Student: The target is a surface-adhesin protein E-like domain-containing protein from Nitrospirota: MPVVLRPSRLVPSPSSVTDNRGSFFTLSLACVYGYWSLITLLFLSTVPAYAEWVAVEKDYLSPGRQTVYVEPDTIRREGNLVTLWQLIDFKWMQGNQGMGRLGFGPERFFSTKTHKQFDCEEKRLRLLAFTEYSQHMGTGISANGYVDKDHWLPVEPESISQALWEIACGKE

The starting nanobody is: EVQLVESGGGLVQPGRSLTLSCAASGFTLSTYRLGWYRQAPGKQRELVAAIYGVFMYDADSVKGRFTISRDNAKNSIYLQMNSLRPEDTALYYCAAYYIVEYSNYWGQGTQVTVSS

In silico complex, binder last:
Amino acid sequence: MPVVLRPSRLVPSPSSVTDNRGSFFTLSLACVYGYWSLITLLFLSTVPAYAEWVAVEKDYLSPGRQTVYVEPDTIRREGNLVTLWQLIDFKWMQGNQGMGRLGFGPERFFSTKTHKQFDCEEKRLRLLAFTEYSQHMGTGISANGYVDKDHWLPVEPESISQALWEIACGKE
Amino acid sequence: EVQLVESGGGLVQPGRSLTLSCAASGFTLSTYRLGWYRQAPGKQRELVAAIYGVFMYDADSVKGRFTISRDNAKNSIYLQMNSLRPEDTALYYCAAYYIVEYSNYWGQGTQVTVSS
Repeated sequence: MPVVLRPSRLVPSPSSVTDNRGSFFTLSLACVYGYWSLITLLFLSTVPAYAEWVAVEKDYLSPGRQTVYVEPDTIRREGNLVTLWQLIDFKWMQGNQGMGRLGFGPERFFSTKTHKQFDCEEKRLRLLAFTEYSQHMGTGISANGYVDKDHWLPVEPESISQALWEIACGKE
Repeated sequence: EVQLVESGGGLVQPGRSLTLSCAASGFTLSTYRLGWYRQAPGKQRELVAAIYGVFMYDADSVKGRFTISRDNAKNSIYLQMNSLRPEDTALYYCAAYYIVEYSNYWGQGTQVTVSS
């Protein structure tokens, strides 16, 4: 199934002047300045990877149970502080251990999104937002969980936070 | 390392009260979903009460009788159990769920026995 791309992530630029979308003869219509060649090159080289989740591959992340993703286009850097969005997608439906009755999430969920801020100098993180989703890949019924934005947490070895800290802070 | 240690269980007469304590070490409580569970012989483990941030839950079977509370300064949670009944007899567990890492931690349990 093709992924539906949101128009807000596509740049409505002159490169989208290909009004004739059914034309697969991208090399036809060479123009005087090679304008069509540039359009053809842009068309062939454009990969709509907007708002895509990229899997984080580490042996210690339990890939048989879950996949951890990061959204690279949302990574923001301000000095030593870096924010990113994490998504965890579970292979099997997860229980809230009955805690869905706390009134802030589905009783069962398949995925979560978490907004994290890393301090690359002190090797610590804090949570800015946390949401559980009833369906895979951050879809379906959702509810926000409580996060304590005032507390910084250590980045533990061989953890999800370690893997994401390495991405955020350019570490191996 | 996250550790949870329950205490306060014992043998009590029906109608009496008990307070269970769960002391946590190796983490700050505010980032965890915390709960009390119980398991009676031959039954499934059930959530009795839970707390996360400002949200609290108690199961219908204990509604109005059991109250969960948290003391961040002591890094502990409590279960106040009033008007105890024989059917409250169970092994009571403290559990913590760390949403950052999806890690689950359980204590060893403390026995509560309600009988004449």

Tutor: All structures and binding effects here are computed predictions, not measurements.

Student: Numbering each chain sequentially, what does the nanobody change Y57L do?

Tutor: Predicted binding is essentially unchanged, so the start remains the baseline. Either side chain at this CDR2 position rests against target L102.

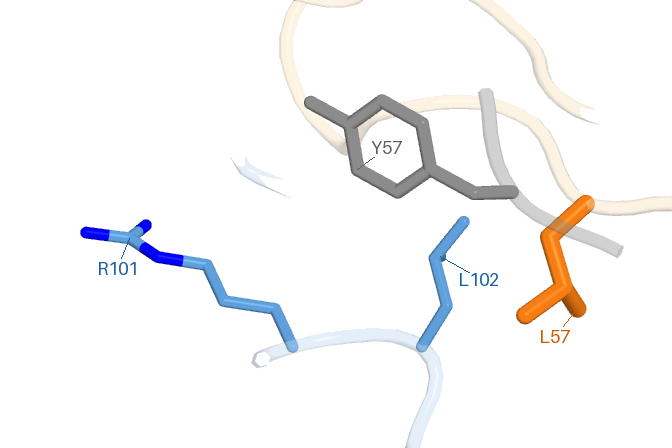
Y57L beside target R101 and L102, with the old side chain gray, the new orange and target residues blue. Here and below, any dashes link polar atoms that lie close in one sampled model; the text goes by what most predictions agree on, which may be fewer bonds.

Student: What about S30R+I99F?

Tutor: It scores below the baseline. In CDR1, R30 swaps a hydrogen bond to target D148 for a salt bridge. In CDR3, F99 meets target L127 and F130, as isoleucine does. These contacts don't explain the decline.

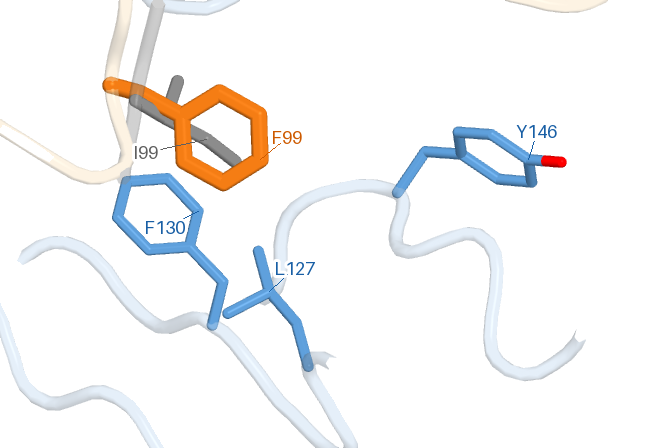
I99F with target L127, F130 and Y146.

Student: And Y97F+V100A+E101D+N104Y, all in CDR3?

Tutor: Predicted binding is improved, making this the baseline. The pose shifts. F97 gives up a hydrogen bond to target Q97 and, like Y104, lies against target M99. A100's backbone hydrogen-bonds to target Q86 and K116, while D101 keeps the bonds to target I160 and S161 and adds a salt bridge with K116. Shorter side chains may let the loop settle closer, but no single change can take the credit.

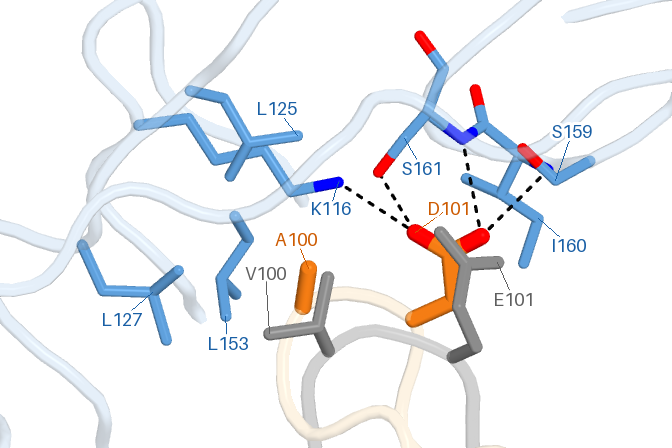
E101D and V100A near target K116, L125, I160 and S161.

Student: How does T31D+Y32L+Y98S+Y104S fare?

Tutor: It is predicted to impair binding. D31 still hydrogen-bonds to target H151, but the replaced tyrosines' contacts vanish: Y32's with target E156, Y98's with target L153, P154, E156 and S161, and Y104's with target M99. The smaller replacements probably cannot reach.

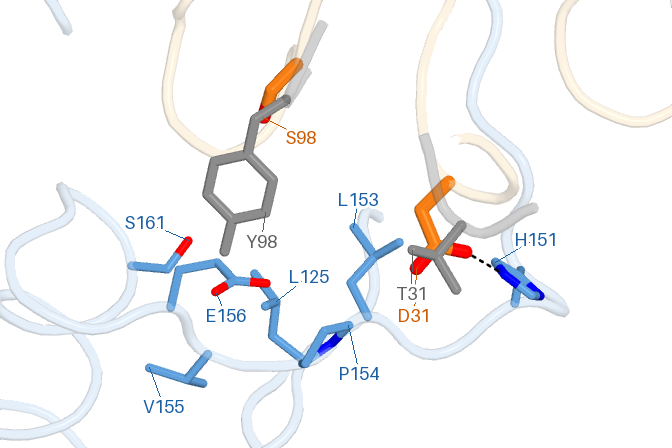
Y98S and T31D near target H151, L153, P154 and E156.

Student: What happens with S30R+D101W?

Tutor: It scores far below the baseline, with no reliable placement on the target. S30 only grazes target H151, whereas D101 pairs with target K116 and bonds to the helix at I160 and S161. A bulky, uncharged tryptophan likely suits that polar site poorly, though this round doesn't isolate it.

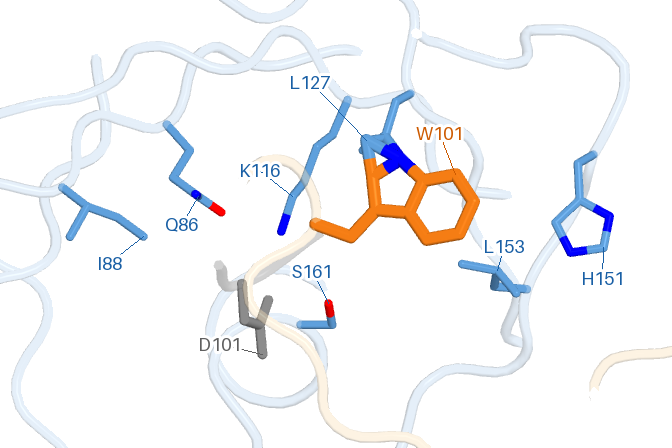
D101W with target Q86, K116 and S161.

Student: And S30R+R33A+L34V+Y98S?

Tutor: This is predicted to destabilize the complex greatly, leaving its arrangement uncertain. S30 and L34 make little contact in the baseline. R33, in CDR1, hydrogen-bonds to the target backbone at M99, G100 and Y146, which alanine's side chain cannot do. Losing that along with the Y98 ring is a plausible cause.

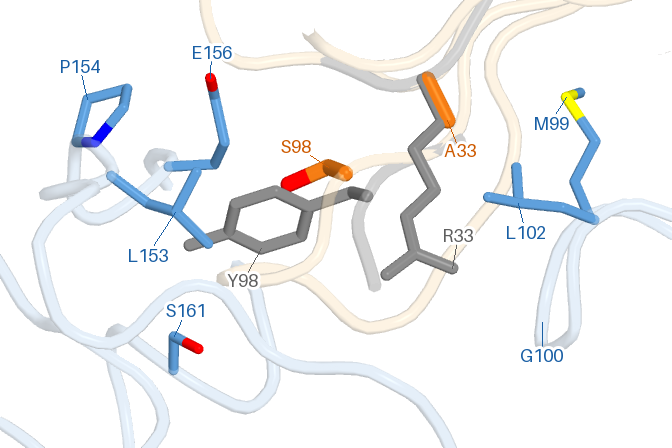
R33A and Y98S laid onto the earlier pose, near target M99, G100, L153 and P154.

Student: What does T31D do alone?

Tutor: It is predicted to be helpful and joins the baseline. The hydrogen bond to target H151 now comes from the side chain instead of the backbone, and D31 lies against target L153 and P154. That fit may outweigh the contacts lost between Y98 and target S161, and D101's lost bond to target I160. The earlier combination containing T31D thus hides a useful change.

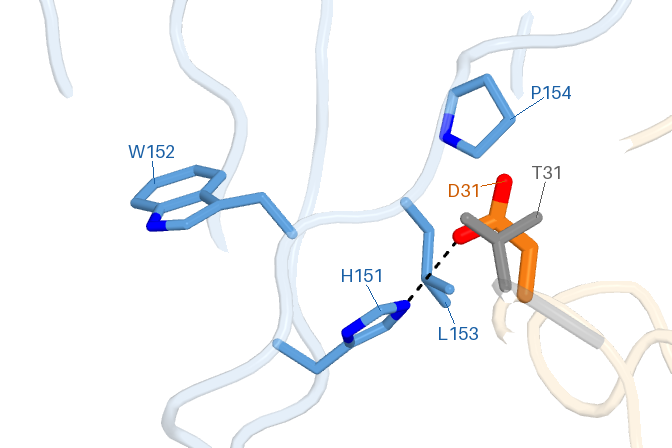
T31D beside target H151, L153 and P154.

Student: How about Y102F, in CDR3?

Tutor: It is predicted to be harmless, without a clear gain, so the baseline keeps tyrosine. Both rings nestle among target F90, F109, T112 and F130, suggesting that this largely aromatic pocket has little need for the hydroxyl.

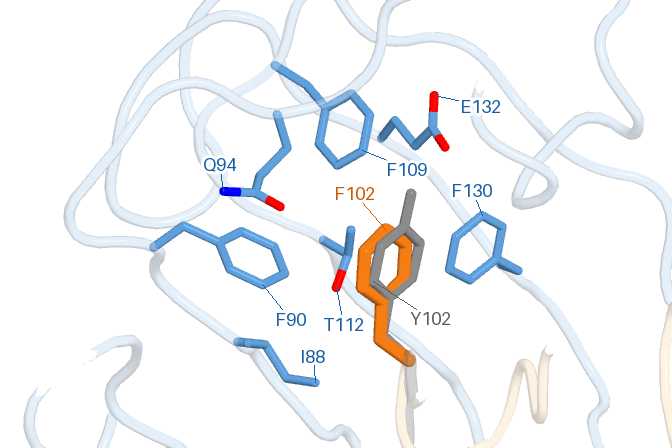
Y102F among target F90, F109, T112 and F130.

Student: And the similar change Y105F?

Tutor: Predicted binding is about the same, and the baseline stands. This CDR3 position loses its hydrogen bond to target E156, while D101 regains one to the backbone of target I160. The lost bond may be dispensable or compensated.

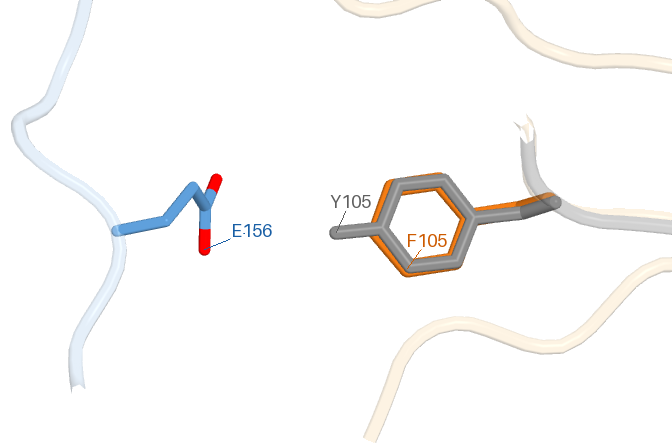
Y105F with target E156.

Student: What comes of Y32K?

Tutor: Predicted binding is reduced. Lysine turns this CDR1 position's hydrogen bond with target E156 into a salt bridge, but the binder's R33, Y52 and F55 all lose contacts with target Y146. Those losses may cost more than the charge pair returns.

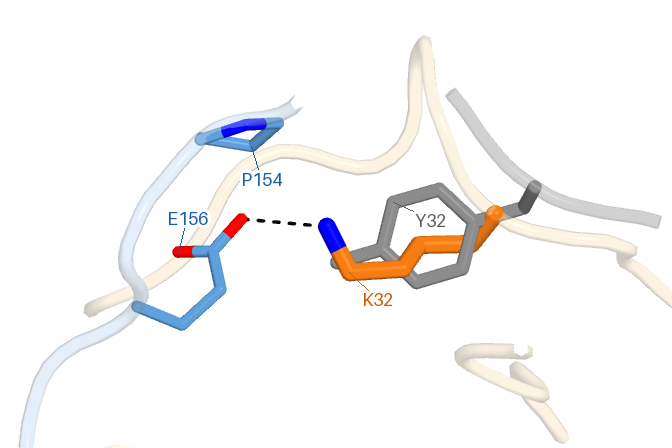
Y32K beside target P154 and E156.

Student: What about D31S+Y57H+Y98F+D101T?

Tutor: That scores far below the baseline and yields no trustworthy pose. It alters residues touching target H151, G103 and L153, and removes the charge facing target K116. D101T is a reasonable suspect, but the effects cannot be separated.

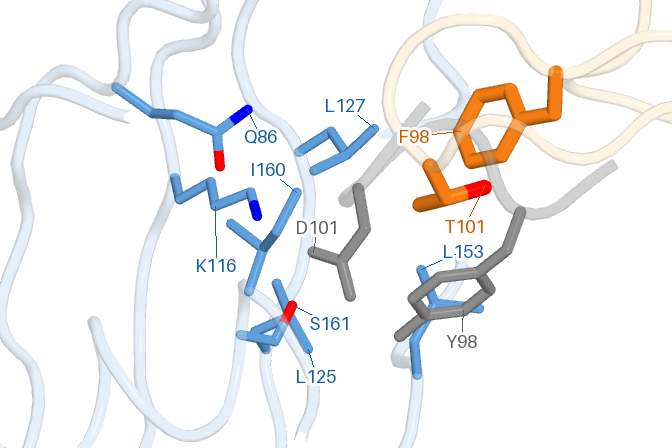
D101T and Y98F near target K116, L153, I160 and S161.

Student: And L29V+R33V+Y98S+I99M?

Tutor: The combination is predicted to be harmful. Position 29 has no lasting target contact either way, and M99 retains target L127 and F130. V33 still touches target M99 but forfeits arginine's bonds to the target backbone, while S98 lets go of target L153, P154 and E156. These losses seem the likelier explanation.

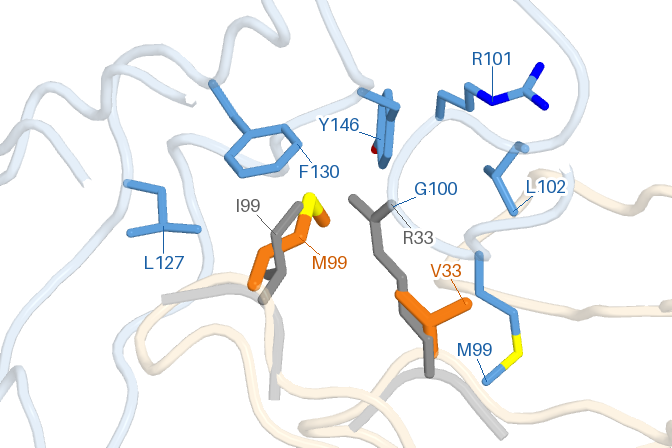
R33V and I99M with target M99, G100, L127, F130 and Y146.

Student: What does Y102S do?

Tutor: Predicted binding is sharply reduced, and no dependable pose emerges. Small, polar serine presumably cannot fill the pocket lined by target F90, F109 and F130. Since phenylalanine is tolerated, the ring appears to be what matters.

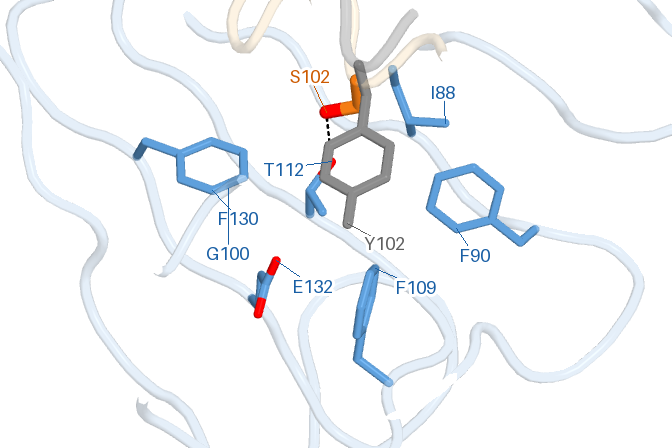
Y102S among target F90, F109 and F130.

Student: And D101I?

Tutor: It is predicted to impair binding severely, leaving the nanobody's placement unresolved. Isoleucine's side chain can neither pair with target K116 nor accept hydrogen bonds from target S161. Glutamate and aspartate both support a pose, whereas the tryptophan, threonine and isoleucine variants do not, so the site seems to need a carboxylate.

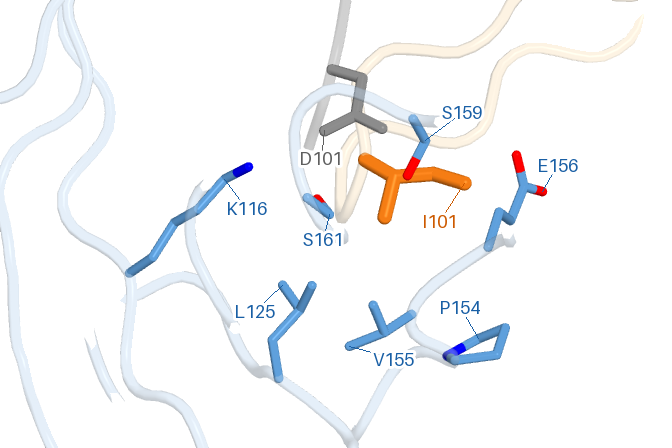
D101I laid onto the earlier pose, near target K116, S159 and S161.

Student: How does F55K+Y102F fare?

Tutor: It scores above the baseline and replaces it. In CDR2, K55 leans on target Y146, as phenylalanine does, while F102 trades target T112 for I88. Elsewhere, Y52 gains target D148 and Y98 packs against target P154, though Y32 and Y98 lose target E156. Y102F alone is neutral, which points to F55K or the pairing, but the contacts give no clear reason.

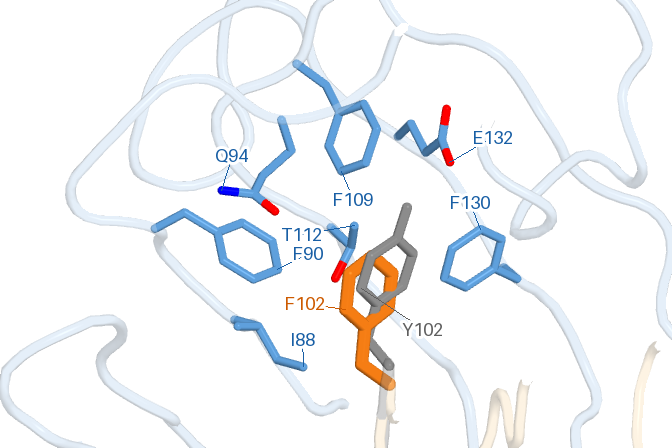
Y102F among target I88, F90, F109 and F130.

Student: Which design is best overall?

Tutor: The one carrying T31D+F55K+Y97F+V100A+E101D+Y102F+N104Y, which scores far above the start and has a confidently predicted interface: EVQLVESGGGLVQPGRSLTLSCAASGFTLSDYRLGWYRQAPGKQRELVAAIYGVKMYDADSVKGRFTISRDNAKNSIYLQMNSLRPEDTALYYCAAFYIADFSYYWGQGTQVTVSS

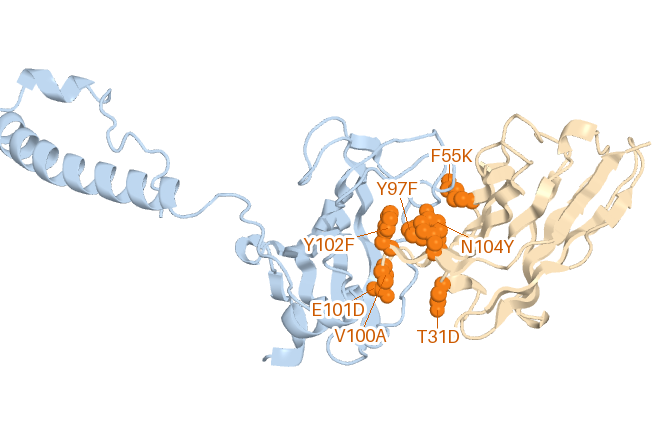
The whole final complex, with the target pale blue, the binder pale orange and side chains differing from the start as orange spheres.

Student: So what does this target want from a binder?

Tutor: The predictions most clearly favor two CDR3 features: an acidic residue at 101, facing target K116, I160 and S161, and an aromatic ring at 102, among target F90, F109 and F130. They also favor aspartate at 31 beside target H151 and, at least alongside F102, lysine at 55 against target Y146.

With less certainty, since the evidence comes from combined changes, they favor R33 bonding to the target backbone, Y98 against target L153 and P154, I99 on target L127 and F130, a small residue at 100, and rings at 97 and 104 around target M99.

They disfavor removing the charge at 101 or the ring at 102, and stripping several contacting tyrosines together. A new salt bridge is no guarantee either: lysine at 32 makes one, yet predicted binding falls.